# Tuning a nanobody against a Granulicatella DUF1659 protein

The target is a DUF1659 domain-containing protein from Granulicatella: MAKVFQKSTLEVFHMDEERGKAKRIKSLPNLVETADEEAVKEIGDALKTLMKETVSYVTVVSHYRHTIG

The starting nanobody is: EVQLVESGGGLVQPGGSLRLSCAASRFPLYLFDMYWVRQAPGKGLEWVSEIKSDDGDTKYPDSVKGRFTISRDNAKNTLYLQMNSLRPEDTAVYYCAADVYSDSSPDNPGDFYRGQGTLVTVSS

Folding the sequences together gives this model.
């Protein structure tokens, strides 16, 4: 089946330890498909320096279209 | 280390042109909404251009529309501001700025990350 990249979003999270839940504190659309683990780590490290809220982790959410018919 | 470094400022006569540059280190400009802001002597910060990360759309306030053009070169990780038809009231320190503010704190405009600025003086 053909898989077509549509977009990736880097999501930034703060872990609220009092509530035991993660809160998404920033969404950065348009992460390039070619961003590897090292690129994502470097972006995350930069955000830890720049954001007022504590950055606990980042996630990458990628959307691909699969043709099924 | 993360840096935004502005350059290209100087003294220019009214009606003249300047091109400002903002080189970023360890900070991929393409992923962030980017801005030029300025601060005239004794005044607050004024937004003068925006380029959106998602579609590259640009916006300008009426005070500079038609005279200023924001652009970026993602391969060089550099933001530009072309300033034409400069006026004495354009005299200011110009800053390259990135939107790093939290979605959970939308009322905190002080979350923009900016460099140290470059001085533009428009005078006869």

The target site includes a helical patch (Ile43, Ala46, Leu47, Leu50), a strand and loop running from Ile25 to Val32, and a loop carrying Met51 and Lys52. Each chain is numbered sequentially. All structures here are computed, so every effect on binding is a prediction rather than a measurement.

## 1. F27Q and F32L

In CDR1, Phe27 rests on target Leu50, and Phe32 on target Leu28 and Leu47. What happens when glutamine and leucine replace them?

The variant is predicted to bind far worse. The model cannot place it reliably, perhaps because both rings help anchor the loop.

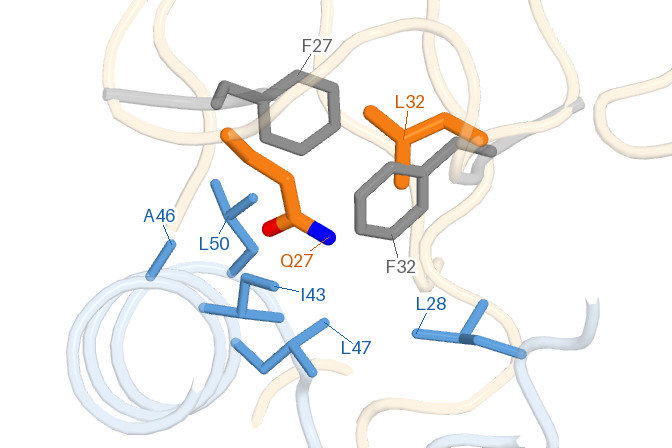
F27Q and F32L overlaid on the earlier pose, with old side chains gray, new ones orange, and target Leu28, Leu47 and Leu50 blue. Only one of the repeated predictions is pictured each time, with dashes for its possible hydrogen bonds; the text goes by what most predictions agree on, which may be fewer bonds.

## 2. S104A and D111K

In CDR3, Ser104 hydrogen-bonds to target Glu53, and Asp111 forms a salt bridge with target Lys52. How do alanine and lysine compare?

They give a poorer predicted binder. Neither keeps a steady contact, and two hydrogen bonds to target Ile25 disappear. Target Lys52 may repel the new lysine.

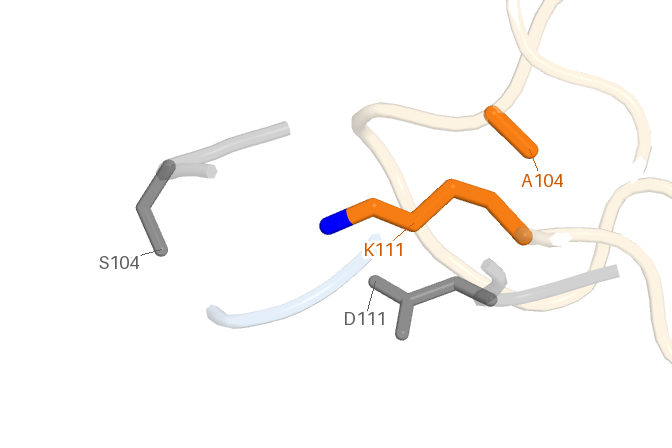
S104A and D111K, with the old binder overlaid on the new pose and no target residue near enough to draw.

## 3. D54E and Y101D

Asp54 in CDR2 grazes target Asn30, while the backbone of Tyr101 in CDR3 hydrogen-bonds to target Lys26. What do glutamate and aspartate do here?

The pair is predicted to be beneficial and is carried forward. Glu54 reaches target Pro29. Asp101 keeps the backbone bond, lies against target Lys52 and hydrogen-bonds to that residue's backbone. An acid plausibly suits these lysine-rich surroundings, though either change could be responsible.

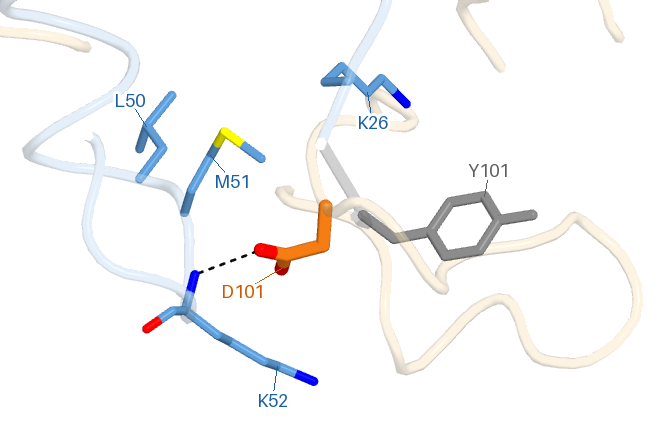
Y101D beside target Lys26, Met51 and Lys52.

## 4. F27K

Can lysine stand in for the binder's Phe27 against target Leu50?

By the model, this variant is far less likely to bind, and no dependable pose emerges. The lone change suggests that this hydrophobic spot accommodates a ring much better than a charge.

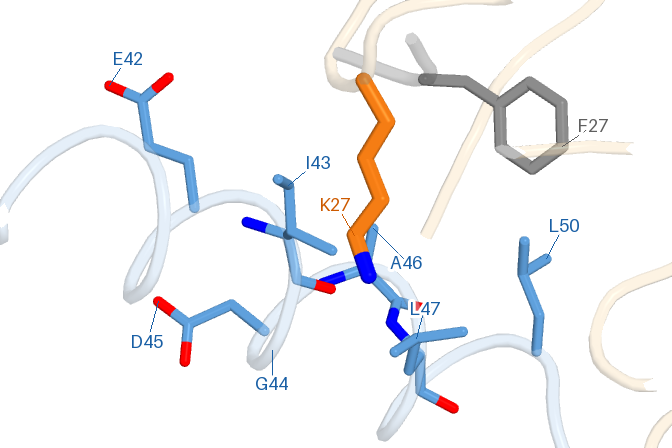
F27K overlaid on the earlier pose, near target Ala46, Leu47 and Leu50.

## 5. L31I

The binder's Leu31 touches target Leu31 and Ile43. Does switching to its isomer matter?

Isoleucine is predicted to bind better and joins the best design so far. It keeps both contacts and adds target Leu28, while binder Pro28 meets target Glu42. Branching nearer the backbone probably fits this hydrophobic cluster more closely.

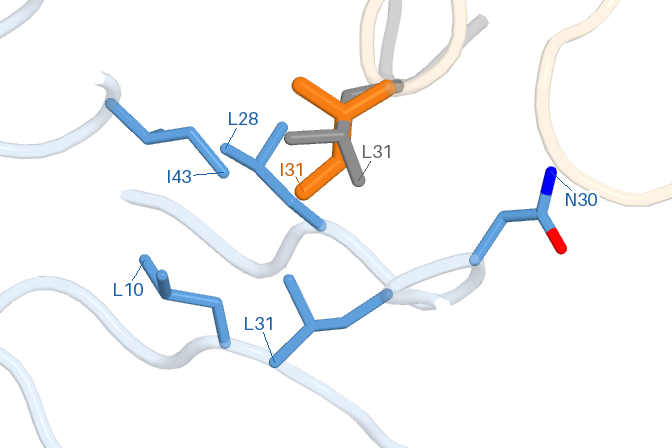
L31I among target Leu28, Leu31 and Ile43.

## 6. S102E and G110D

In CDR3, Ser102 touches target Ile25 and hydrogen-bonds to target Glu53, whereas Gly110 has no steady partner. What if both become acidic?

The result is predicted to be deleterious. Glu102 only skims the target strand, Asp110 stays unengaged, and binder Tyr30 loses its bond to target Val32. The added charges seem to earn nothing in return.

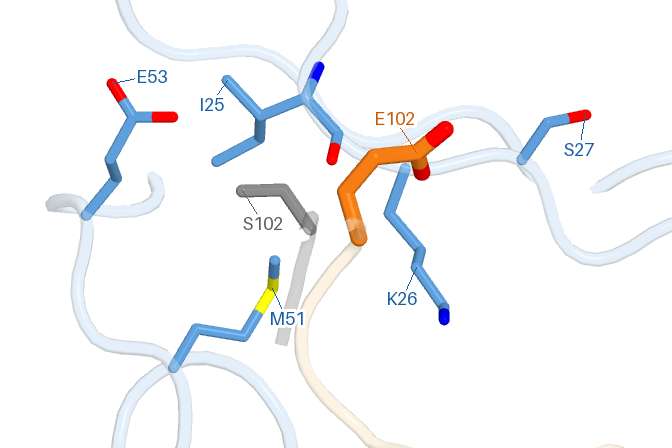
S102E near target Ile25, Lys26 and Glu53.

## 7. D99K and S102E

Asp99 in CDR3 holds target Lys26 through a salt bridge and a backbone hydrogen bond, and Ser102 contacts target Ile25 and Glu53. How do lysine and glutamate fare?

The combination is predicted to be about neutral and is not kept. Glu102 takes over the salt bridge, and binder Val100 gains contacts with target Lys26 and Met51. Positions 99 and 101 lose their backbone bonds to that lysine, so gains and losses may cancel.

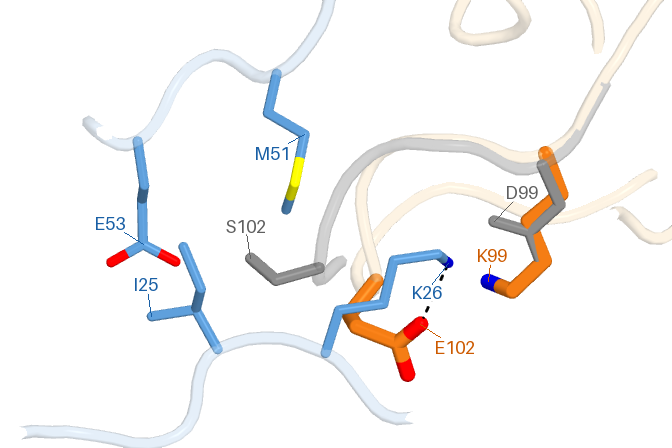
D99K and S102E around target Ile25, Lys26 and Met51.

## 8. E54M and D101W

The binder's Glu54 lies on target Pro29, and Asp101 engages target Lys26 and Lys52. What follows from making both hydrophobic?

Predicted binding is much worse. Met54 still meets target Pro29, but Trp101 loses the hydrogen bond to the target Lys52 backbone. That loss, or the removal of two negative charges, may be the cause.

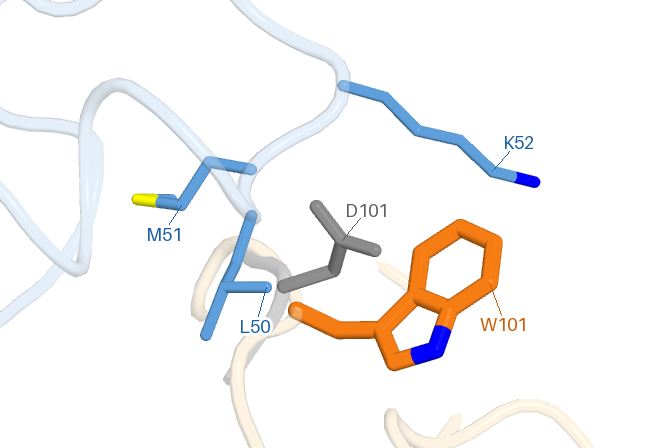
D101W beside target Leu50, Met51 and Lys52.

## 9. I31L and S102E

The binder's Ile31 sits among target Leu28, Leu31 and Ile43, and Ser102 contacts target Ile25 and Glu53. How does restoring leucine combine with glutamate?

This is a far poorer predicted binder. Leucine keeps the same partners, but Glu102 only brushes the strand and binder Pro28 leaves target Glu42. These shifts do not fully explain so large a drop.

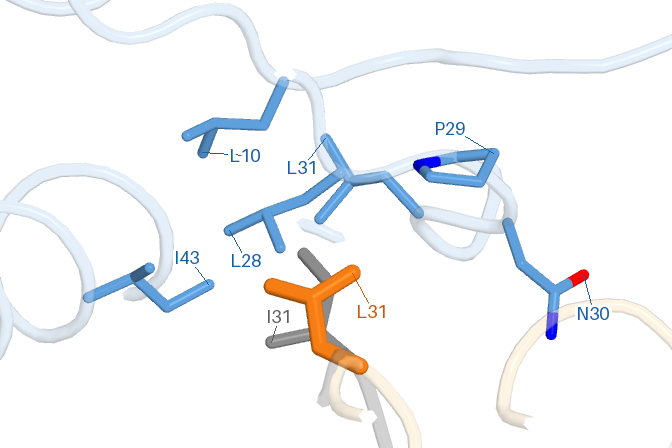
I31L among target Leu28, Leu31 and Ile43.

## 10. Y30T and D101W

Tyr30 in CDR1 lies against target Leu31 and Val32, hydrogen-bonding to the latter's backbone, while Asp101 engages target Lys26 and Lys52. Can threonine and tryptophan take their places?

The pair is predicted to be strongly deleterious, with no trustworthy pose. Threonine may lack tyrosine's reach, but tryptophan could share the blame.

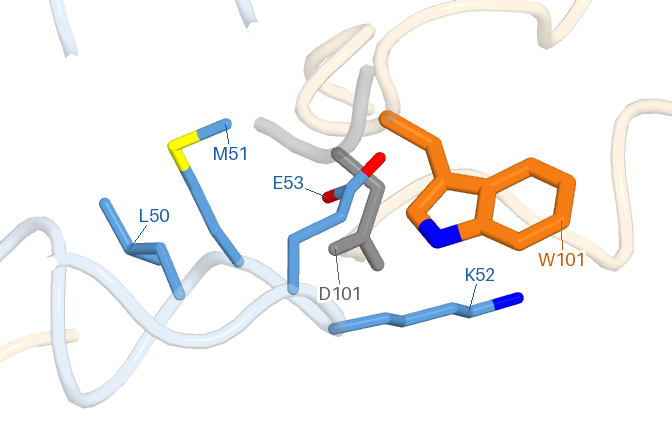
D101W with target Met51, Lys52 and Glu53.

## 11. D57S, S102E and F112L

Asp57 in CDR2 and Phe112 in CDR3 lack steady target contacts, while Ser102 meets target Ile25 and Glu53. What does changing all three do?

The variant is predicted to bind worse. Ser57 and Leu112 remain unengaged, and Glu102 lands near target Glu53, where like charges probably repel.

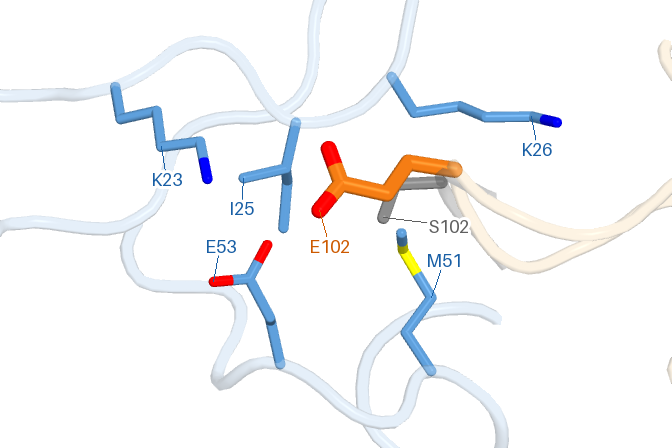
S102E near target Ile25, Lys26 and Glu53.

## 12. D99K, S102E and D111A

The binder's Asp99 pairs with target Lys26, Ser102 contacts target Ile25 and Glu53, and Asp111 now only grazes target Lys52. What if variant 7 also carries alanine at 111?

This is a better predicted binder, and all three changes are kept. Glu102 bridges to target Lys26, Val100 gains the same contacts as in variant 7, and Asp103 bridges to target Lys52. The comparison points to D111A as the deciding addition. Ala111 has no steady contact, so removing the acid may free target Lys52 for Asp103.

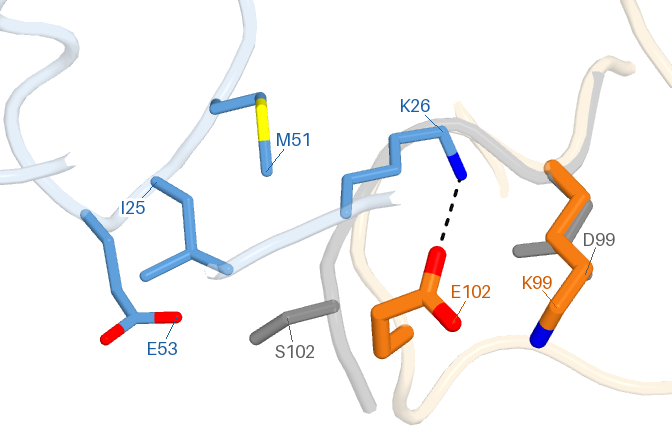
D99K and S102E beside target Lys26, Met51 and Glu53.

## 13. I31L, G110D and A111Y

The binder's Ile31 contacts target Leu28, Asn30, Leu31 and Ile43, while Gly110 and Ala111 have no steady partners. How do leucine, aspartate and tyrosine perform?

Binding becomes far less likely by the model. Leucine loses target Leu28 and Asn30, and neither CDR3 change adds a contact of its own. A looser fit at position 31 may contribute.

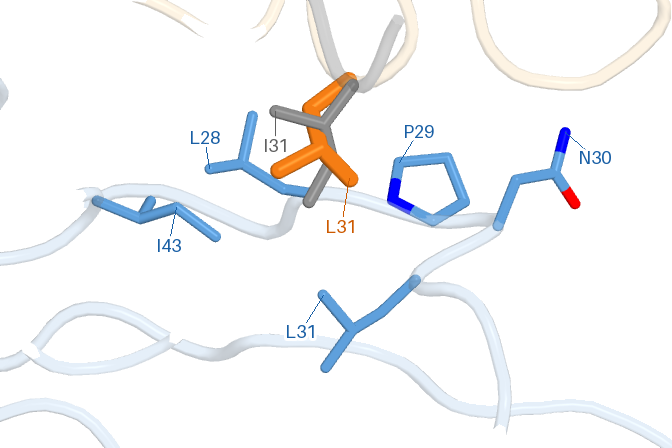
I31L beside target Leu28, Asn30 and Ile43.

## 14. F32L, S53A and E54D

The binder's Phe32 covers target Leu28 and Leu47, Ser53 hydrogen-bonds twice to target Asn30, and Glu54 meets target Pro29. What if each shrinks?

The variant is predicted to bind much worse. Leu32 and Asp54 hardly reach the target, and Ala53 keeps only the backbone bond. Other CDR1 contacts with the helix vanish too, suggesting that the whole loop loosens.

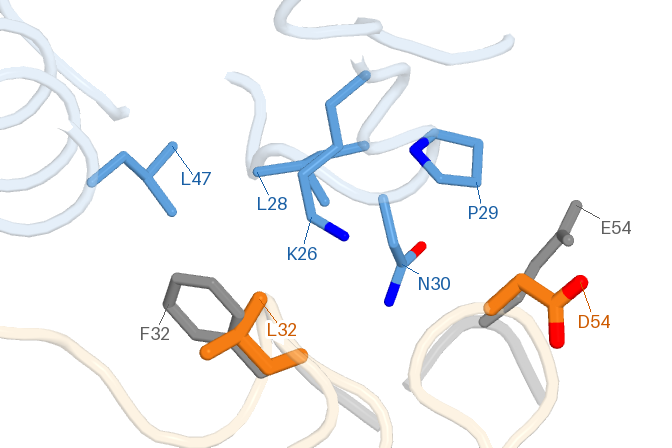
F32L and E54D near target Leu28, Pro29 and Leu47.

## 15. D101Y

The binder's Asp101 lies against target Met51 and Lys52, bonding to the latter's backbone. What does restoring tyrosine do?

This single change is predicted to be highly deleterious. Tyr101 keeps that bond and adds one to target Glu53, but no longer packs against target Lys52, and three contacts elsewhere disappear. A small acid seems to fit better than a bulky ring, consistent with both tryptophan variants.

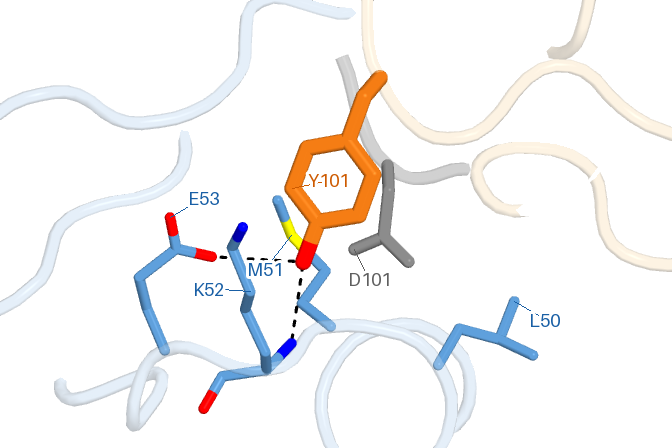
D101Y beside target Met51, Lys52 and Glu53.

## 16. Y113K

Tyr113 in CDR3 leans on target Leu50. How does lysine behave there?

It makes a much poorer predicted binder. Lys113 still touches that leucine, while binder Lys99 loses its backbone bond to target Lys26. A flexible, charged chain probably shields leucine less well than a ring.

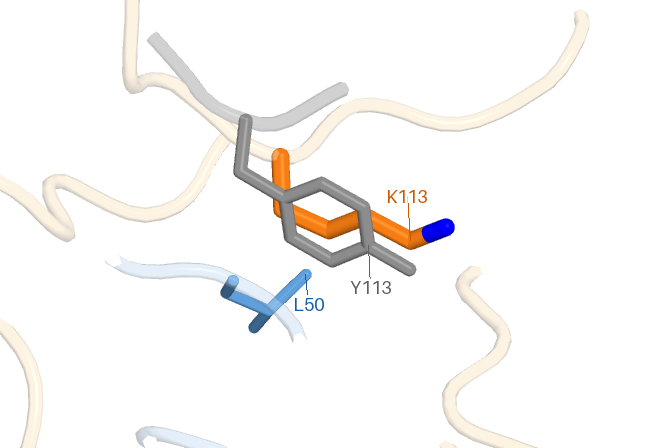
Y113K against target Leu50.

## 17. Y30D, S53D and Y113F

The binder's Tyr30 bonds to target Val32, Ser53 bonds to target Asn30, and Tyr113 covers target Leu50. What comes of two aspartates and a phenylalanine?

The model finds binding far less likely and settles on no reliable pose. Phenylalanine preserves the ring, so the aspartates are the likelier cause, although no change is isolated.

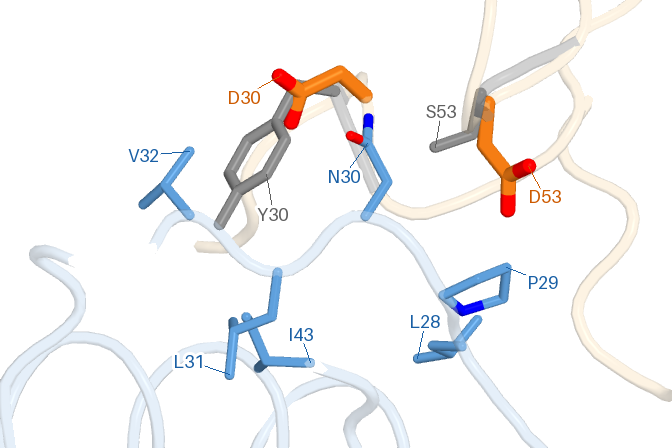
Y30D and S53D overlaid on the earlier pose, near target Asn30, Leu31 and Val32.

## What the predictions favor

Variant 12 is the best design overall and is predicted to bind far better than the start, with a confidently modelled interface. It carries L31I, D54E, D99K, Y101D, S102E and D111A: EVQLVESGGGLVQPGGSLRLSCAASRFPLYIFDMYWVRQAPGKGLEWVSEIKSEDGDTKYPDSVKGRFTISRDNAKNTLYLQMNSLRPEDTAVYYCAAKVDEDSSPDNPGAFYRGQGTLVTVSS

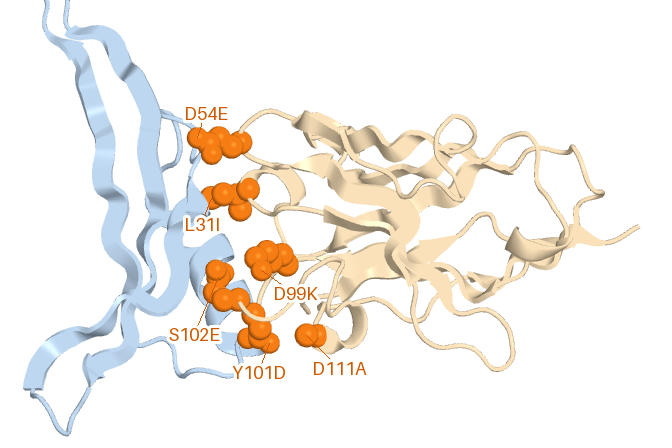
The final complex, with the target pale blue, the binder pale orange and changed side chains as orange spheres.

The predictions favor a hydrophobic core: binder Phe27, Val100 and Tyr113 around target Leu50, Phe32 over target Leu28 and Leu47, and isoleucine at 31 against target Ile43. Beside it, binder Tyr30 and Ser53 supply hydrogen bonds and Glu54 reaches target Pro29, though none of these three is tested alone.

In CDR3, the model favors acids placed to meet target Lys26 and Lys52: a compact Asp101, plus salt bridges from Glu102 and Asp103. Context matters, since Glu102 is part of a predicted gain only alongside Lys99 and Ala111.

The predictions disfavor lysine at binder positions 27 and 113, bulky rings at 101, leucine at 31, and glutamate at 102 while Asp99 remains. Combined changes also caution against shrinking Tyr30 or Phe32.